# A nanobody against the Sphingomonas chaperone CsgH

The target was CsgH, a curli-like amyloid fiber formation chaperone from Sphingomonas.

Target sequence: MMLPPEPPAVQTPAPDQVAQPVRAIVTRTGNGVHVVLIGESARAIRVDYTLTAGGHGNRATQGGAARLEPGRRATLLDLTQHGGGDWSGVLEVRVDGYPAYRTALHAAG

Starting nanobody, numbered sequentially along the chain rather than by an antibody scheme: QVQLQESGGGLVQAGGSLRLSCAASGTIVSINTSGWYRQAPGKERELVASITSGGTIKYADSVKGRFTISRDNAKNTVYLQMNSLKPEDTAVYYCAVRIDLNPEIGQYIIYWGQGTQVTVSS

Here is the predicted structure of the unmutated complex.
């Protein structure tokens, strides 16, 4: 006669994972690429962000800082780059008290 | 939008000199800082030299005394005079200009050139 398995002994809650509070929306336009960075957070936090992006020969880095407040959606960056047939980007975000995270970006085609 | 064109790179023997130029074109607004960065294969891009609109100059320790940054505002051009070149100076050199968009919240943009190869042979 077999007893049912004992439930797992360890249910340690995961530590609060760092949310990725900054995300990019990348859209190909008729003659370029449009990028919007949106910040949202359930907690009041400070973010430092950089976006390095472009195609061959026209790369740029935009950076800034923002405080994100609960319940408020923030537009951190809204730009258009002309040309960019081979456009790519890297978003790097540092969140208060957490290591930077990086996101590779491609133009939706 | 600002476009940068580097020139003046090439192959040179150790102990030699090169002068890099970077011409800016396009929609030129108040440039806060112009500079030169370099990237050797397998390494991260590093600042070599910068000059602010107010004339403040900064150099990487590895180039102090050998490299001189300067600018010609009438031509929207920044220069890097490189003397006493060493093989470890071999890299792609990138011109960059920084424009502060909203200084109160630290917003800025940096435009990058395509790069010019500098190769220093022993």

All structures and effects described here were predicted by computation and judged at the binding interface; none was measured.

## CDR3 along the target strand

Trial 1 made the edits Y108L/Y111Q in the binder's CDR3, and the variant scored far below the parent sequence. In the parent, Tyr108 lay against target Gly63 and shared a backbone hydrogen bond with it, while Tyr111 rested on target Ala60. Such small target residues leave a flat surface that an aromatic ring can cover well. With both rings gone, the complex could not be modelled reliably. The trial could not show which loss mattered more.

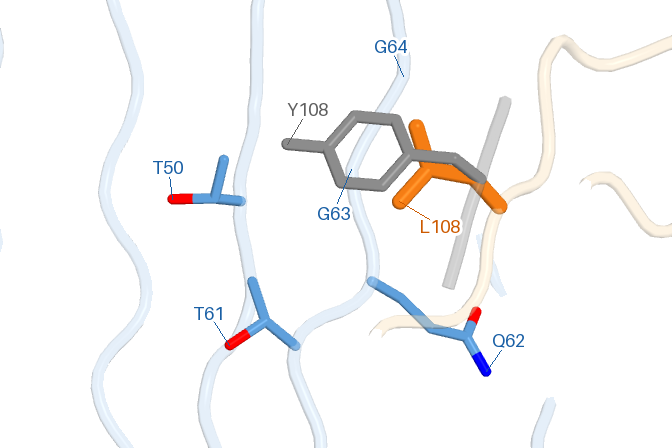
Y108L near target Thr61, Gln62 and Gly63, with the variant laid onto the parent's pose; the old side chain is gray, the new one orange and the target's residues blue. Here and below, any dashes link polar atoms that lie close in one sampled model; the text goes by what most predictions agree on, which may be fewer bonds.

Trial 2 tested Y108I alone, and predicted affinity was much lower. Binder Ile108 kept the backbone hydrogen bond to target Gly63 and still packed against that residue, so the pattern of contacts did not explain the drop. One inference is that shape mattered: a compact, branched side chain cannot spread over a glycine as the flat tyrosine ring can.

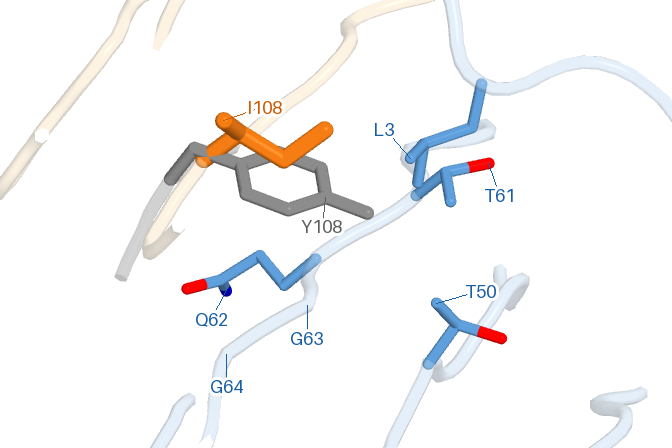
Y108I beside target Thr50, Gln62, Gly63 and Gly64.

The edit in trial 3, Y108S, was predicted to be severely damaging. The modelling found no dependable binding position for this variant. Serine retains a hydroxyl group but has neither the reach nor the surface of tyrosine, so it probably left target Gly63 uncovered.

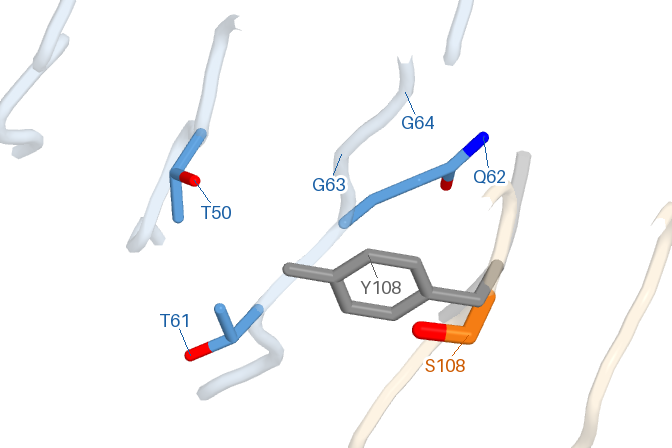
Y108S with target Thr50 and the stretch from Thr61 to Gly64.

Trial 4 combined L101F/Y108L and was predicted to diminish binding sharply. In the parent sequence, binder Leu101 only grazed target Gln62, whereas Tyr108 sat directly on target Gly63. The variant could not be placed on the target with confidence. Loss of the tyrosine was the likelier cause, given the single edits at position 108, but the effect of Phe101 was not isolated.

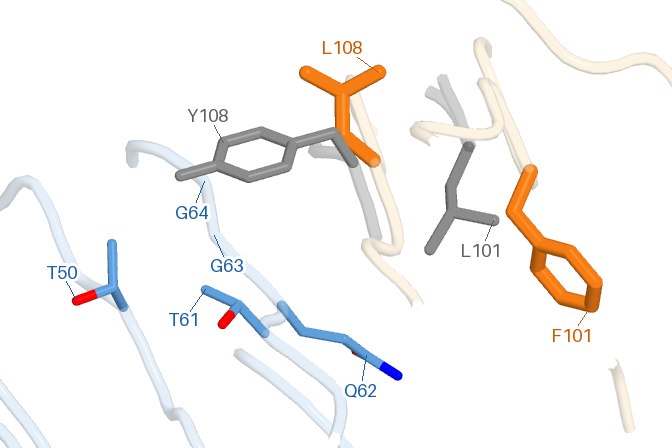
L101F/Y108L near target Gln62, Gly63 and Gly64, with the variant laid onto the parent's pose.

With Y111N, trial 5 scored far below the parent sequence. Binder Tyr111 had covered target Ala60, and with asparagine in its place the predicted complex became uncertain. A short polar amide is a poor partner for an alanine methyl group. This single edit suggested that Tyr111 was important in its own right, even with Tyr108 intact.

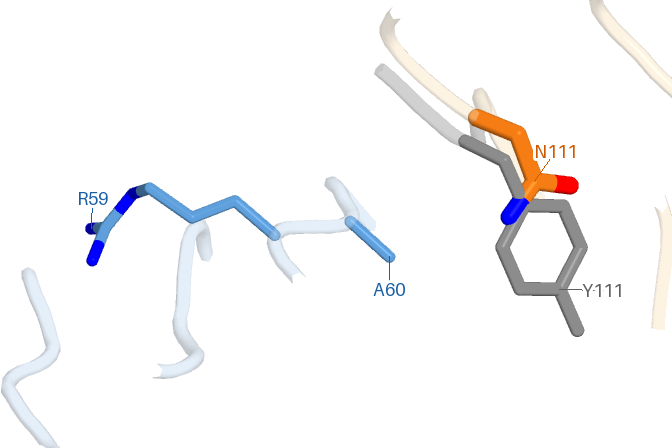
Y111N next to target Arg59 and Ala60.

## The CDR3 turn and neighboring loop positions

Trial 6 introduced I105T/G106L, which was predicted to be tolerated, with essentially no change in affinity. Binder Thr105 made the same backbone hydrogen bond to target Ala65 as the isoleucine had. Binder Gly106 had brushed target Gly63 and Gly64; Leu106 also reached target Arg46 and Ala65, but all of these contacts were faint. The added bulk apparently found room without gaining a useful grip. The edits were not carried forward.

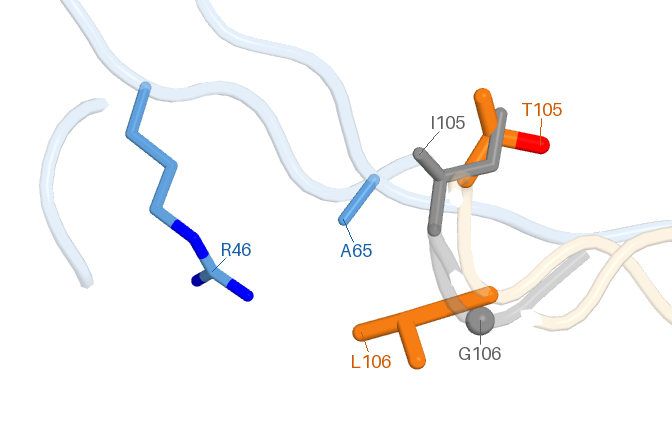
I105T/G106L beside target Arg46 and Ala65.

For I28P/L101I, in trial 7, predicted affinity was lower than that of the parent sequence. Binder position 28, in CDR1, made no lasting contact with the target as either isoleucine or proline, and Ile101 skimmed target Gln62 just as Leu101 had. The contacts therefore offered no explanation. Proline restricts the backbone and isoleucine branches close to it, so either edit may have disturbed the shape of the binder's loops.

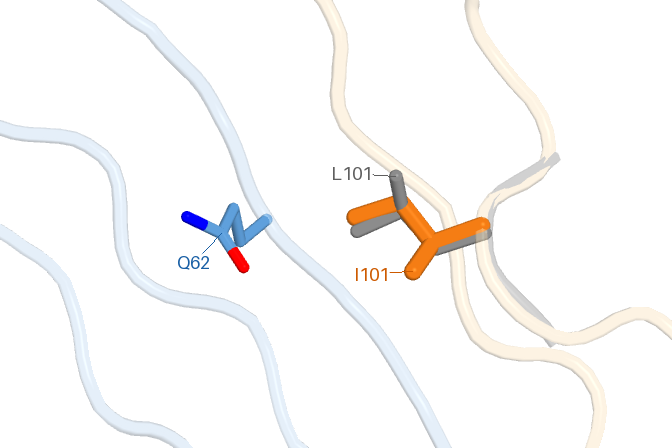
L101I next to target Gln62.

Trial 8 made the single edit I105R, which was predicted to boost binding. Binder Arg105 preserved the backbone hydrogen bond to target Ala65 and gained no steady side-chain contact, so the contacts did not account for the gain. Isoleucine, threonine and arginine had all supported that bond, as expected of an interaction made by the main chain. A long, charged side chain may simply have suited a partly exposed position. The I105R variant became the parent sequence.

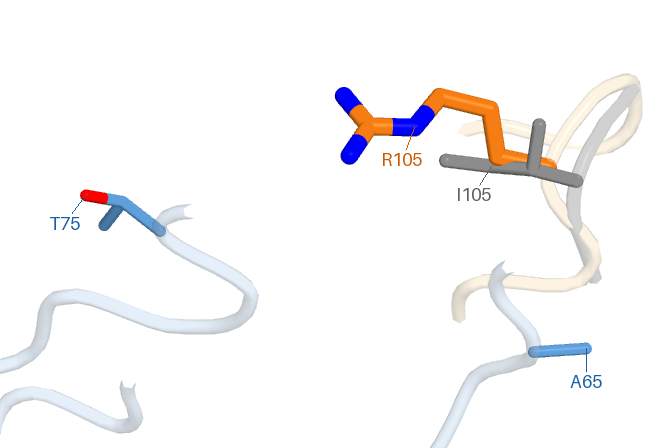
I105R near target Ala65 and Thr75.

## The middle of the CDR3 strand

In trial 9, I110T scored below the parent sequence. The backbone hydrogen bond between binder position 110 and target Thr61 was present before and after, leaving no visible change at the interface to explain the result. Threonine keeps the branched shape that favors a strand, but it is smaller and more polar than isoleucine. The lost nonpolar bulk may have helped to support CDR3.

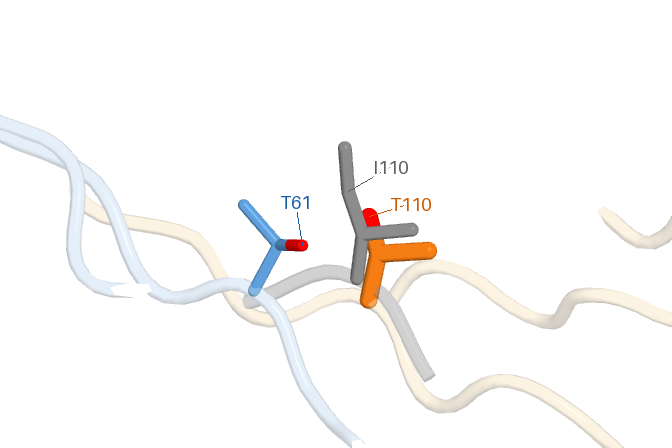
I110T opposite target Thr61.

The edit I109L, in trial 10, was predicted to diminish binding. Binder Ile109 had packed against both Ala60 and Gln62 of the target, while Leu109 kept only the contact with Gln62. Leucine has the same size as isoleucine but branches one carbon further from the backbone. That difference could have loosened the fit, or made the residue less inclined to hold an extended strand.

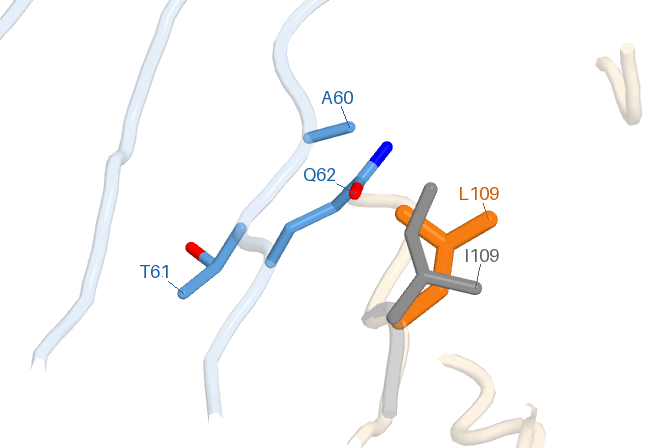
I109L facing target Ala60, Thr61 and Gln62.

Trial 11 paired G106K/I109V, and predicted affinity was higher. The binder shifted on the target, and Lys106 packed against target Ala65, where the glycine had made only glancing contact with target Gly63 and Gly64. The long hydrocarbon stem of lysine can make such a contact while its charged tip stays in water.

Binder Val109 packed against target Gln62 but no longer against Ala60, just like Leu109 in the previous trial. The Ala60 contact from this position thus appeared dispensable, at least alongside Lys106. Valine, unlike leucine, shares isoleucine's branching at the beta carbon, which may have preserved the strand. Neither edit was tested alone, so the gain belonged to the pair, and both joined Arg105 in the parent sequence.

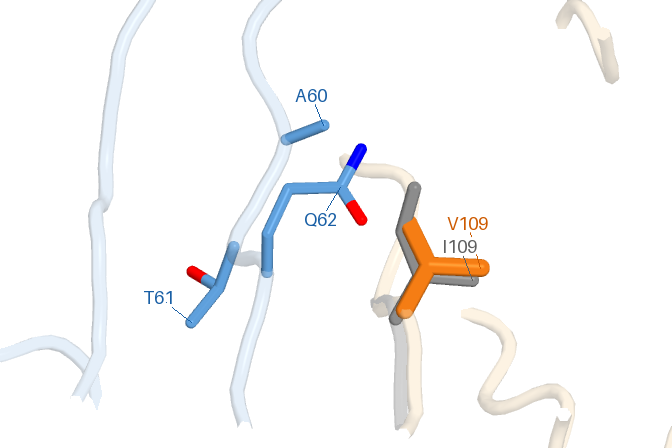
I109V beside target Ala60, Thr61 and Gln62, with the old binder laid onto the new pose.

Trial 12 applied Y108S to this updated parent sequence, and the variant scored far below it. The binder moved, and although Ser108 kept the backbone hydrogen bond to target Gly63, the packing against that glycine disappeared. This separated the two roles of position 108. The main-chain bond could form without the ring, but it seemed insufficient without a side chain covering the target surface.

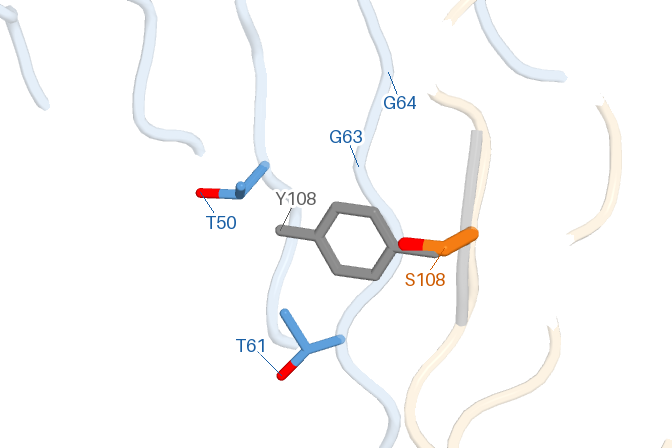
Y108S with target Thr50, Thr61, Gly63 and Gly64.

## CDR2

Trial 13 made the edit S50H, and predicted affinity was about unchanged. Neither serine nor histidine at binder position 50 touched the target consistently. The site appeared to have room for a larger residue but no partner for it, and the parent sequence kept Ser50.

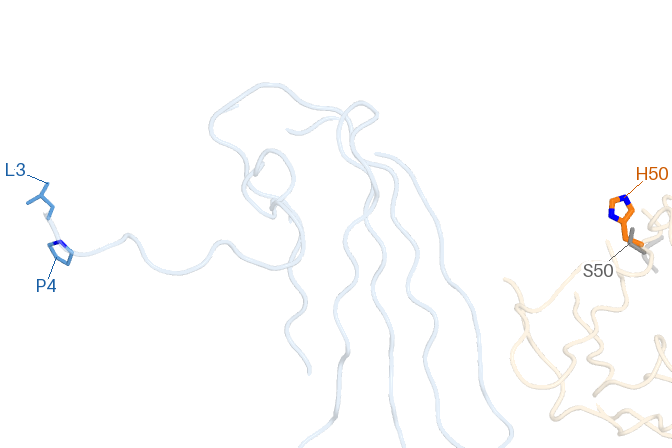
S50H with target Leu3 and Pro4.

## CDR3 opposite target Gln62 and Gly63

The edit Q107R, in trial 14, was predicted to be advantageous. In the starting design, binder Gln107 had hydrogen-bonded to target Tyr49 and to the backbone of target Leu76. In the current parent sequence it made only light contact with those residues and with target Gly63 and Gly64, so there was little left to lose.

With Arg107 the binder shifted again, and the new residue formed hydrogen bonds to target Gln62 and to the backbone of target Gly63. Arginine is long and its tip is rich in hydrogen-bond donors, which suits the oxygen atoms of a glutamine amide or an exposed main chain. Trading loose contacts for these bonds probably explained the gain, and Q107R was carried forward.

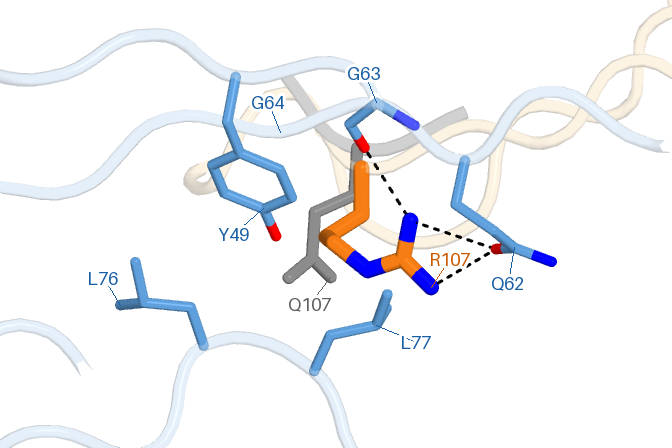
Q107R among target Tyr49, Gln62, Gly63, Gly64 and Leu76.

Trial 15 exchanged two neighbors through R107Y/Y108R, which was predicted to be highly damaging. The parent's Arg107 had bonded to target Gln62 and Gly63 and its Tyr108 had covered Gly63, but the variant yielded no trustworthy model of the complex. Adjacent side chains in a strand point to opposite faces, so the swap presumably took each away from the surface it suited, even though the composition was unchanged. The two edits' effects could not be separated.

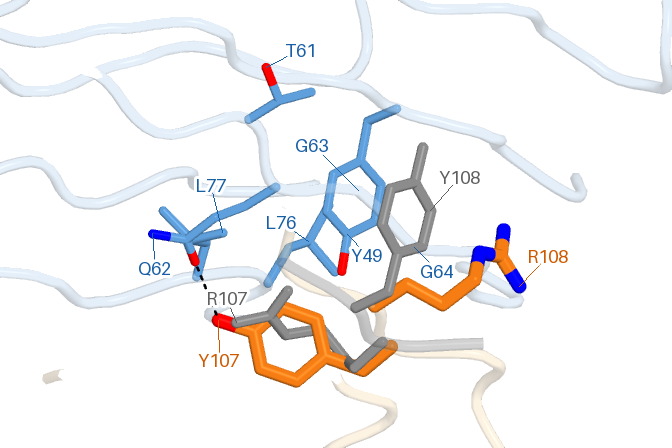
R107Y/Y108R near target Tyr49, Gln62, Gly63 and Leu76.

Trial 16 placed Y108S in the parent sequence carrying Arg107, and predicted affinity was far lower. Without the ring of binder Tyr108 on target Gly63, the binding position was too uncertain to interpret. Serine had now scored poorly in three different backgrounds, suggesting that gains at neighboring positions could not make up for the tyrosine.

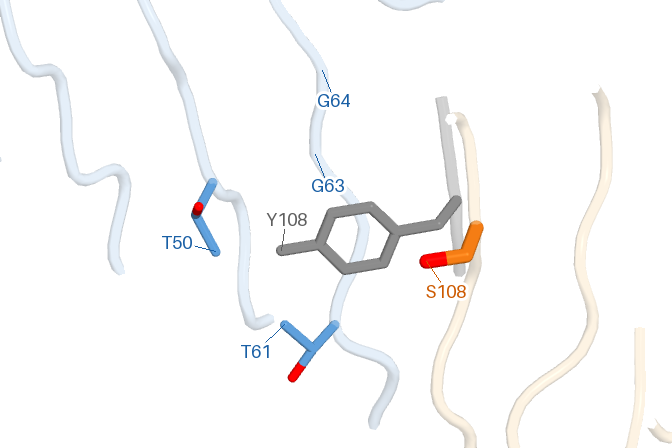
Y108S beside target Thr50, Thr61, Gly63 and Gly64.

## The resulting interface

The best design overall was the variant from trial 14, carrying I105R/G106K/Q107R/I109V. It scored far above the starting nanobody, and its interface was predicted with confidence.

Final sequence: QVQLQESGGGLVQAGGSLRLSCAASGTIVSINTSGWYRQAPGKERELVASITSGGTIKYADSVKGRFTISRDNAKNTVYLQMNSLKPEDTAVYYCAVRIDLNPERKRYVIYWGQGTQVTVSS

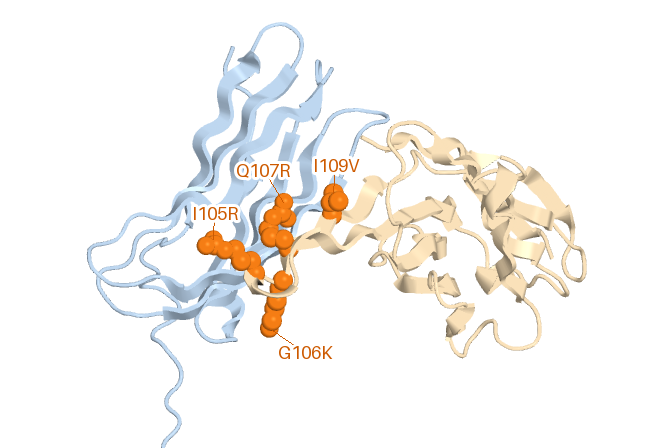
The whole final complex, with the target in pale blue, the binder in pale orange and the side chains that differ from the start as orange spheres.

The predictions favored a binder that laid an extended CDR3 along target residues Arg59 to Ala65, much like an extra strand on a beta sheet. Backbone hydrogen bonds joined binder Arg105 to target Ala65, Tyr108 to Gly63, Ile110 to Thr61 and Trp112 to Arg59. Binder Trp112, a framework residue that was never edited, also packed against target Arg59 and Ala60 and hydrogen-bonded to Thr61.

Over the small target residues Gly63 and Ala60, the predictions favored keeping binder Tyr108 and Tyr111. Every variant that lost either ring scored far below its parent, although other aromatic residues were not tried. Between them, nonpolar beta-branched residues did best: isoleucine at 110, and isoleucine or valine at 109, the valine tested only together with Lys106.

Toward the turn, long basic side chains were favored: arginine at binder position 105, lysine at 106 against target Ala65, and arginine at 107 bonding to target Gln62 and Gly63. This was not evidence of a general attraction to positive charge, since none made a salt bridge and Lys106 lay close to the like-charged target Arg46. The changes to avoid, on these predictions, were aliphatic or small polar residues at 108, a small polar residue at 111, leucine at 109, threonine at 110, and exchanging Arg107 with Tyr108.